The surface this antibody covers is a patch of β-strands, loops and helical segments that mixes aromatic, aliphatic and positively charged side chains. It belongs to a MmcQ/YjbR family DNA-binding protein from Alphaproteobacteria. Every structure and outcome here is computed, and none is measured.

Target: MTWDEVVALALALPGATRGTSYGRDAVLVRGKMFVVTGKEPDHIVLRAGLDEVEMLIATDPGCFYQTPHYVGWPAVLARLAAADPERIAVLLERAWAGHASAAQRKARGL

Starting antibody Fv: VH: QVQLQESGPGLVKPSETLSLTCTVSGFSIYGSLLHWVRQAPGKGLEWLGVIAVEDQIKYNTPFTSRLTISVDTSKNQFSLKLSSVTAADTAVYYCARTDEDDSDHWGQGTLVTVSS VL: EIVLTQSPDFQSVTPKEKVTITCRASQSVSNFLHWYQQKPDQSPKLLIKHASTLESGIPSRFSGSGSGTDFTLTINSLEAEDAATYYCQQTYRRPYTFGQGTKLEIK

Co-folded model of the target and the binder:
């Protein structure tokens, strides 16, 4: 899976817009980032609740991880080379929903 | 280049609210951990709180019920409010940023004196 | 709250000597222990992160070791510019805490 594929999935969500910060490409909703490129090539950072972060790392440690910087924070890193696109699409929608408006969630059928 | 600068009143009366702002530049506050730290004259460092702006989640330490930390992403600023101050709150106040490599950047610090 | 206790509180040292400063945590902090240097009227400066990782731009005479509860900062050949106060900090659990500090002076 590639970053461009992640961006395409993320931009399909209502109100999602592409942005950048210091060479870091990101997708936002309502000015709030829900996915960003990681520091490593073809890695991403996804917003996720602390219990979800723990579950993702425990069930698929080949794809999902945290660096020390993110420990205790609601973010998980993913290796796109090991990523299942359908699973990433679900996680992108969850991350987006945490910042989306009620109207945007309704437009998505949520 | 990365810069952090504290600003606010240098003198605050007892029982009032201490209010400081950190203005940041040279980095995105998205993906950063933003800290307030203080140091009483001749004393050690005391961490006050941290906030993450990456996904708009705010984490205030349970350090004290008097402390509020907030962020204004449109102004590249984050703020400290400490209510009901006493002479014990006299200190140099630092703002600091931890990047994703856990490298730190610190403001120069500002002295706040609590005196009647 | 996790208490960090440094030793010694103060040390007067001769240039080129080896200096060790210890930090003991009241409970395990894994490797989430960092070392700072502070010179008079200056902001703290990160030296060592995650117990043993040297911060970029910090001289190689500085090193850190330990995990869990017992940590050491080492200066292998002290230079005059190393006169400062040194702090350990844990970031394992909020509230984050600092040690009380160790002041190094040159003889």
């Amino acid at each position: 899976m590639t970053w461009d594929e992640v961006v395409a999935l993320a931009l399909a969500l209502p109100g999602a817009t592409r942005g950048t910060s210091y060479g870091r490409d990101a997708v936002l909703v309502r000015g709030k980032m829900f996915v960003v490129t990681g520091k490593e090539p073809d890695h991403i950072v996804l917003r996720a609740g602390l219990d979800e972060v723990e579950m993702l790392i425990a069930t698929d440690p080949g794809c999902f991880y945290q660096t020390p910087h993110y420990v205790g924070w609601p973010a998980v890193l993913a290796r796109l080379a090991a990523a299942d696109p359908e699973r990433i699409a679900v996680l992108l929608e969850r991350a987006w929903a945490g910042h989306a408006s009620a109207a945007q969630r309704k437009a998505r059928g949520l | 280049q990365v810069q952090l600068q504290e600003s606010g009143p240098g003198l605050v009366k007892p029982s009032e609210t201490l209010s400081l702002t950190c203005t940041v530049s040279g980095f995105s506050i998205y993906g950063s951990l933003l800290h307030w730290v203080r140091q009483a004259p001749g004393k050690g460092l005391e961490w006050l709180g941290v906030i993450a702006v990456e996904d708009q989640i705010k984490y205030n330490t349970p350090f004290t019920s008097r402390l509020t930390i907030s962020v204004d992403t449109s102004k590249n600023q984050f703020s400290l409010k400490l209510s009901s101050v006493t002479a014990a709150d006299t200190a140099v106040y630092y703002c600091a940023r931890t990047d994703e490599d856990d490298s730190d950047h610190w403001g120069q610090g500002t002295l706040v004196t609590v005196s009647s | 709250e996790i208490v960090l206790t440094q030793s010694p509180d103060f040390q007067s040292v001769t240039p080129k000597e080896k200096v060790t400063i210890t930090c003991r945590a009241s409970q395990s902090v894994s490797n989430f222990l960092h070392w700072y240097q502070q010179k008079p009227d200056q902001s703290p400066k990160l030296l060592i992160k995650h117990a043993s990782t040297l911060e970029s731009g910090i001289p190689s005479r500085f090193s850190g070791s330990g995990s869990g509860t017992d940590f050491t900062l080492t200066i292998n050949s002290l230079e005059a510019e190393d006169a400062a106060t040194y702090y350990c900090q844990q970031t394992y659990r909020r509230p984050y805490t600092f040690g009380q500090g160790t002041k190094l002076e040159i003889k």

Binder residues are marked HC for the heavy chain or LC for the light chain, and unmarked residues are the target's. Numbering runs sequentially along each chain. Each round tests a swap on the current lead, which at first is the starting design.

What happens when HC D101E lengthens an acidic side chain in CDR-H3? The variant is a poorer predicted binder and is set aside. HC Asp101 forms a salt bridge with Lys39, whereas the glutamate variant cannot be placed reliably on the target. Since the charge is unchanged, the reach of the side chain probably matters.

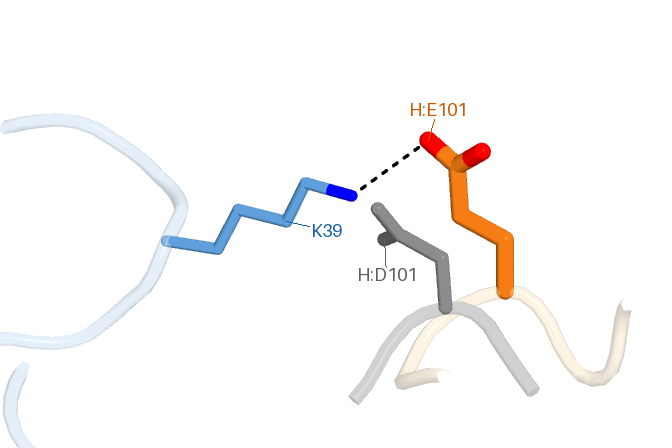
HC D101E beside Lys39, with the old side chain in gray, the new one in orange and the target in blue. Throughout, dashed lines are the polar contacts of just the one model drawn; the description keeps to bonds found in a majority of the models.

How does the same change fare nearby in the loop, as HC D99E? It is predicted to destabilize the complex greatly, so the starting design stays. HC Asp99 hydrogen-bonds to His69 through its backbone, and the variant has no dependable binding pose. Glutamate has the same backbone, so that contact alone does not explain the loss.

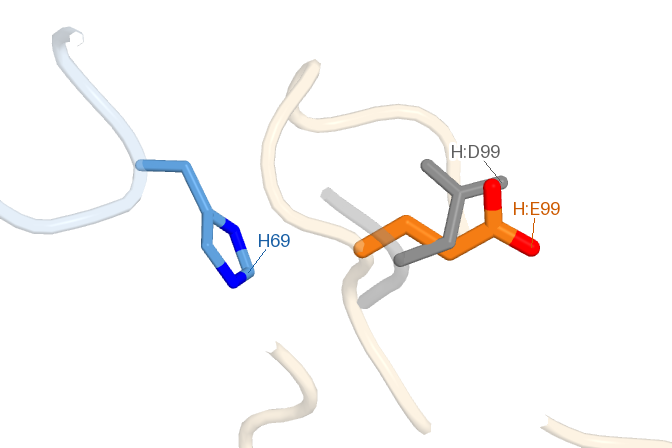
HC D99E near His69, with the variant laid onto the earlier design's pose.

What does HC A52L do in CDR-H2? This swap is predicted to stabilize the complex and joins the current lead. Both alanine and leucine rest against Trp73, but leucine plausibly covers more of its broad indole ring. The gain comes even though HC Glu100 stops packing against His69.

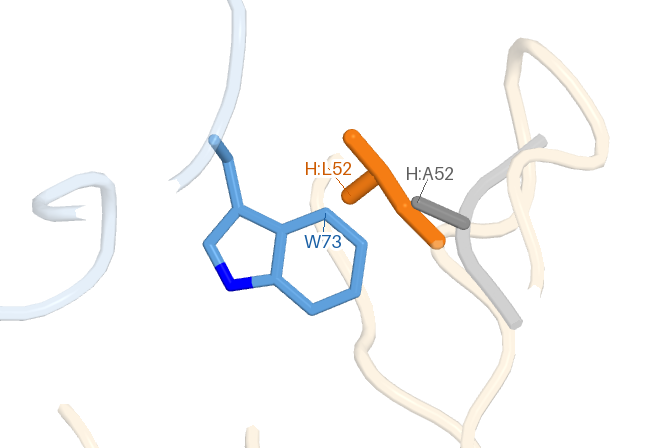
HC A52L beside Trp73.

And if HC Y30S trades a ring in CDR-H1 for a small polar side chain? The result is a poorer predicted binder, and tyrosine stays. In the current lead, HC Tyr30 lies against Tyr22, Arg24, Met33 and Val36, while serine only grazes Ser21 and Tyr22. HC Ser28 and HC Ile29 also lose contacts with Tyr22. HC Glu100 gains packing against Tyr22 and His69, apparently too little to make up for the ring.

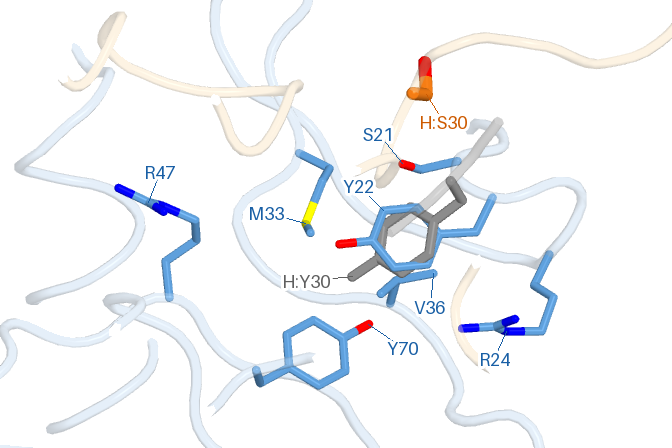
HC Y30S among Ser21, Tyr22, Arg24, Met33 and Val36.

What follows from reversing a charge in CDR-H2 with HC D55K? The swap is predicted to destabilize the complex severely and is dropped. HC Asp55 only brushes Met33 and Arg47, yet with lysine no convincing arrangement of the partners emerges. Repulsion from Arg47 is a likely reason, since charges act on each other without close packing.

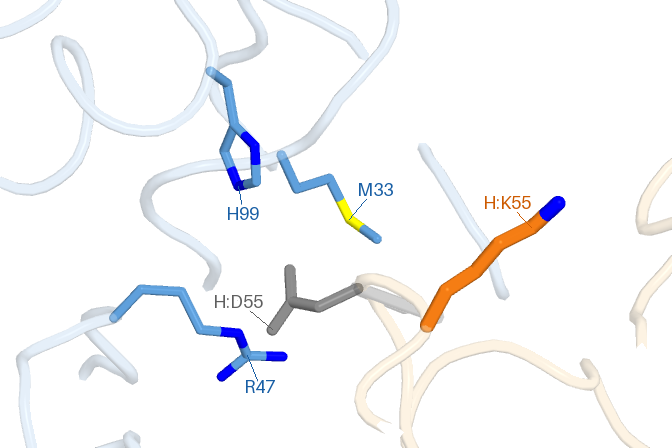
HC D55K near Met33, Arg47 and His99, overlaid on the earlier design's pose.

How does CDR-H3 take a hydrophobic side chain, with HC E100I? This is a far poorer predicted binder, and the current lead stands. HC Glu100 makes a salt bridge with Arg24, hydrogen-bonds to Tyr70 and packs against Lys39 and Tyr70. Isoleucine can supply neither polar interaction, which may be why the variant's placement is uncertain.

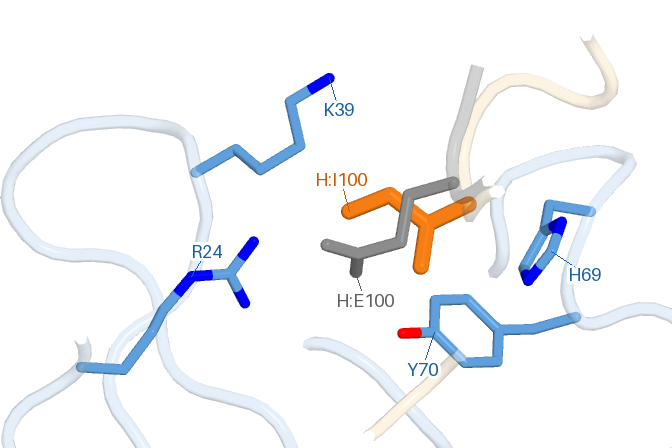
HC E100I with Arg24, Lys39, His69 and Tyr70, shown in the earlier design's pose.

Back in CDR-H1, what comes of HC Y30R? It is predicted to destabilize the complex strongly and is not kept. Arginine hydrogen-bonds to the backbone of the target's Gly31 but gives up the tyrosine's packing against Tyr22, Arg24, Met33 and Val36. HC Ser28 and HC Ile29 lose contacts with Tyr22, and LC Arg94 its packing against Trp73. Taken with serine, this suggests that the patch suits a broad, uncharged ring.

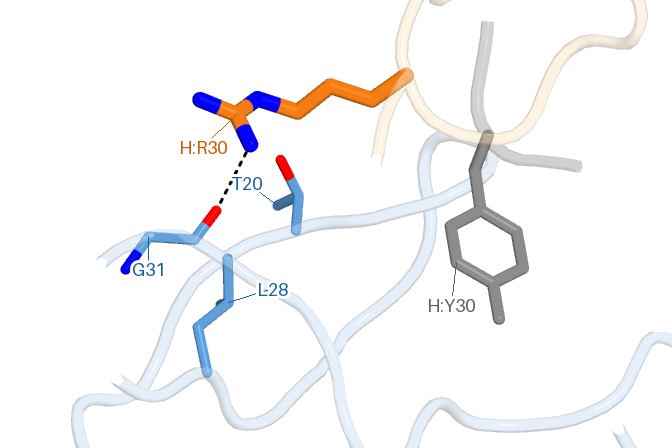
HC Y30R near the target's Thr20, Leu28 and Gly31, with the old binder laid onto the new pose.

Where does HC L52H, which puts an imidazole in CDR-H2, leave the design? It gives a poorer predicted binder, so leucine is carried forward. Histidine still meets Trp73, while HC Ile29 loses its packing against Tyr22. With leucine ahead of both alanine and histidine, the position seems to favor bulk that is also nonpolar.

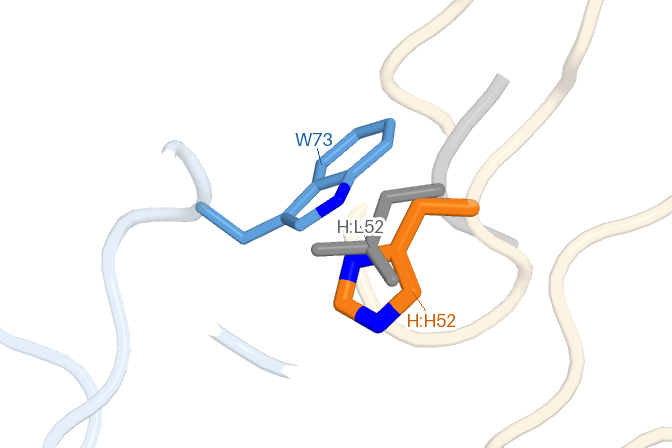
HC L52H next to Trp73.

What is the effect of HC D102I in CDR-H3? This round yields a much poorer predicted binder, and aspartate remains. HC Asp102 packs against His69 and hydrogen-bonds to both its side chain and its backbone. The isoleucine variant finds no trustworthy fit, plausibly because a hydrocarbon side chain cannot replace those bonds.

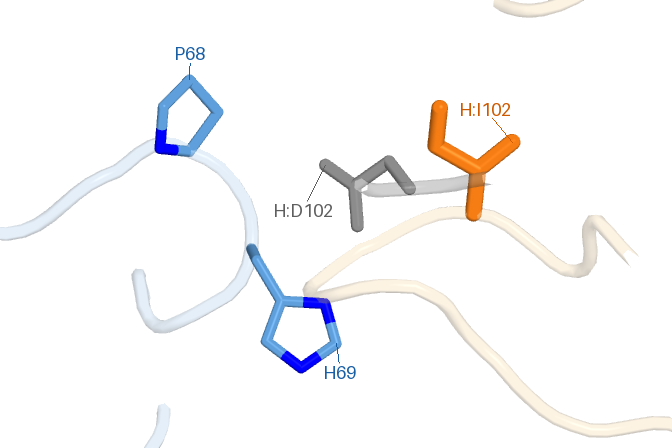
HC D102I near Pro68 and His69, overlaid on the earlier design's pose.

What about HC T98I, near the base of the same loop? It is predicted to destabilize the complex sharply, leaving the current lead unchanged. HC Thr98 makes only glancing contact with His69, and the variant cannot be positioned with confidence. So light a contact does not explain the loss, though threonine may help to shape the loop.

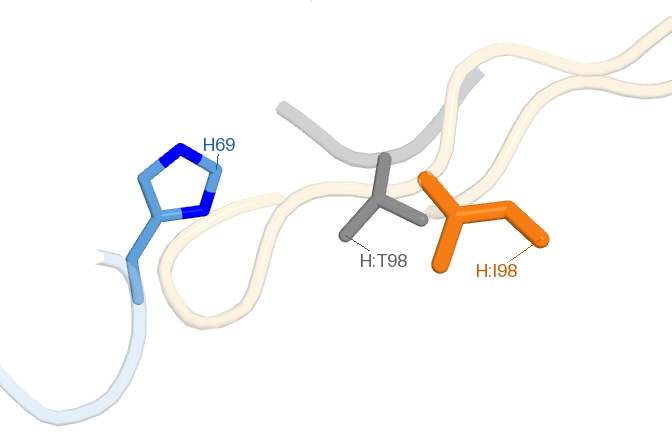
HC T98I near His69, shown in the earlier design's pose.

Over in CDR-L3, how does LC R94H fare? The variant is a better predicted binder and becomes the current lead, with HC A52L retained. Histidine keeps the arginine's packing against Trp73 but not its hydrogen bond to the Gly72 backbone. HC Gln56 now meets Trp73 and Pro74, and HC Lys58 meets Trp73, although HC Asp102 loses its bond to the His69 backbone. The more compact side chain may let CDR-H2 settle around the tryptophan.

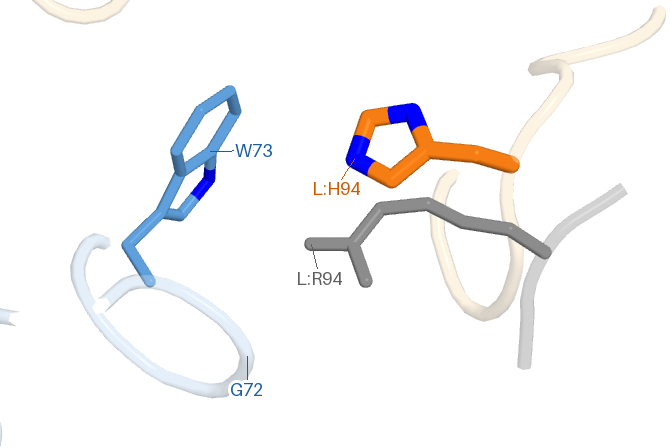
LC R94H with Gly72 and Trp73.

What happens when HC E100K turns an acid in CDR-H3 into a base? The swap is predicted to destabilize the complex greatly and is discarded. HC Glu100 pairs with Arg24, hydrogen-bonds to Tyr70 and lies against Lys39 and His69, while the lysine variant has no well-defined pose. Lysine would bring positive charge close to Arg24 and Lys39. Because neutral isoleucine also fares badly, the carboxylate itself is probably needed.

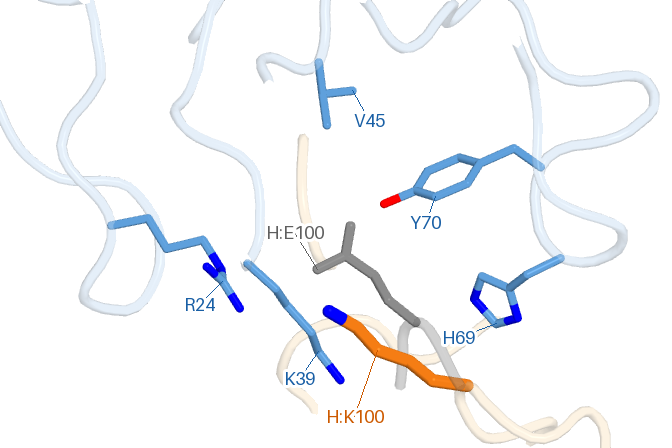
HC E100K among Arg24, Lys39, Val45, His69 and Tyr70.

How does an aromatic ring suit CDR-H2, as HC Q56F? It makes a far poorer predicted binder, so glutamine stays. HC Gln56 sits against Trp73 and Pro74, partners that might seem to welcome phenylalanine, but the variant gives no reliable model of the complex. The rigid ring may not fit where a flexible polar side chain does.

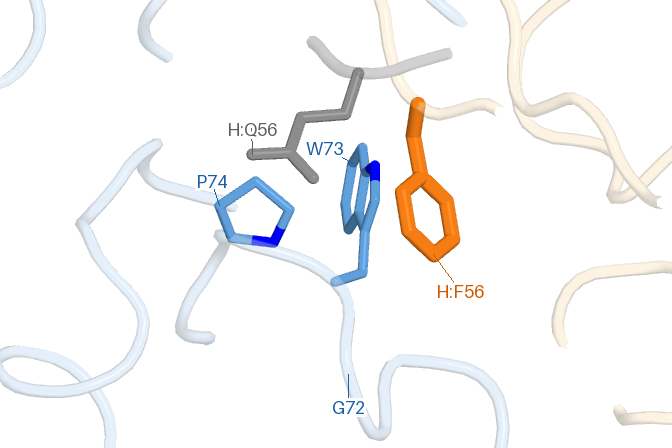
HC Q56F near Gly72, Trp73 and Pro74.

What does HC L33Y bring to CDR-H1? It is predicted to destabilize the complex severely, and the current lead keeps its leucine. HC Leu33 touches both His69 and Trp73, whereas with tyrosine the binding arrangement is unresolved. The space by those rings is perhaps too tight for a longer side chain with a polar tip.

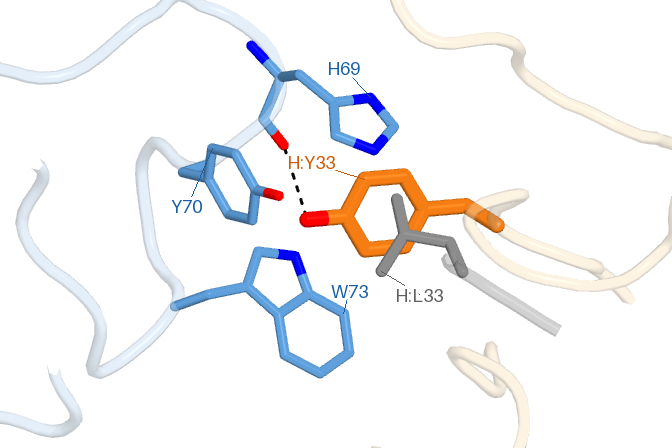
HC L33Y with His69, Tyr70 and Trp73.

And when HC E54I replaces an acid in CDR-H2 with a branched hydrocarbon? The swap is predicted to stabilize the complex and is carried forward. HC Glu54 rests against Lys32, while isoleucine lies against Met33, Phe34, Val45, Leu46 and Arg47, and its backbone keeps the hydrogen bond to His99. HC Tyr30 also gains contact with Gly19 and Thr20, and HC Val53 with Met33. Covering this largely nonpolar stretch of strands probably accounts for the gain.

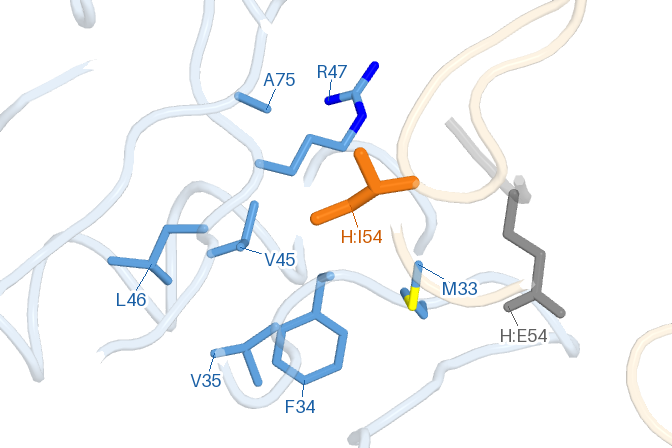
HC E54I among Met33, Phe34, Val45, Leu46 and Arg47, with the old binder laid onto the new pose.

The best design of the series combines HC A52L, HC E54I and LC R94H, and it is a far better predicted binder than the start, with a confidently modelled interface.

Final antibody Fv: VH: QVQLQESGPGLVKPSETLSLTCTVSGFSIYGSLLHWVRQAPGKGLEWLGVILVIDQIKYNTPFTSRLTISVDTSKNQFSLKLSSVTAADTAVYYCARTDEDDSDHWGQGTLVTVSS VL: EIVLTQSPDFQSVTPKEKVTITCRASQSVSNFLHWYQQKPDQSPKLLIKHASTLESGIPSRFSGSGSGTDFTLTINSLEAEDAATYYCQQTYRHPYTFGQGTKLEIK

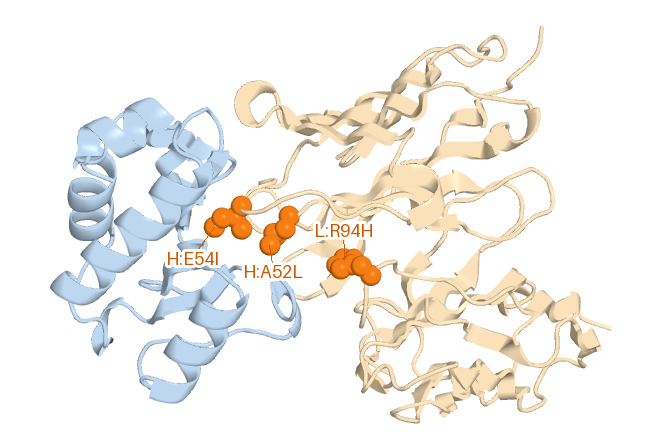
The whole final complex, with the target in pale blue, the binder in pale orange and the side chains changed by HC A52L, HC E54I and LC R94H as orange spheres.

So what does this target want from a binder? Around Trp73, the predictions favor aliphatic side chains of moderate size, namely HC Leu33 and HC Leu52, with histidine over arginine at LC position 94. On the strands around Met33, they favor the ring of HC Tyr30 and the hydrophobic HC Ile54. The polar parts of the site are best met by acids: HC Asp55 facing Arg47, HC Glu100 facing Arg24 and Tyr70, HC Asp101 facing Lys39, and HC Asp102 facing His69.

The same predictions argue against positive charge at HC positions 30, 55 and 100, against shrinking HC Tyr30, and against the rings tried at HC positions 33, 52 and 56. They also favor leaving the stretch from HC Thr98 to HC Asp102 as it is, since even lengthening an aspartate to glutamate there is expected to weaken binding.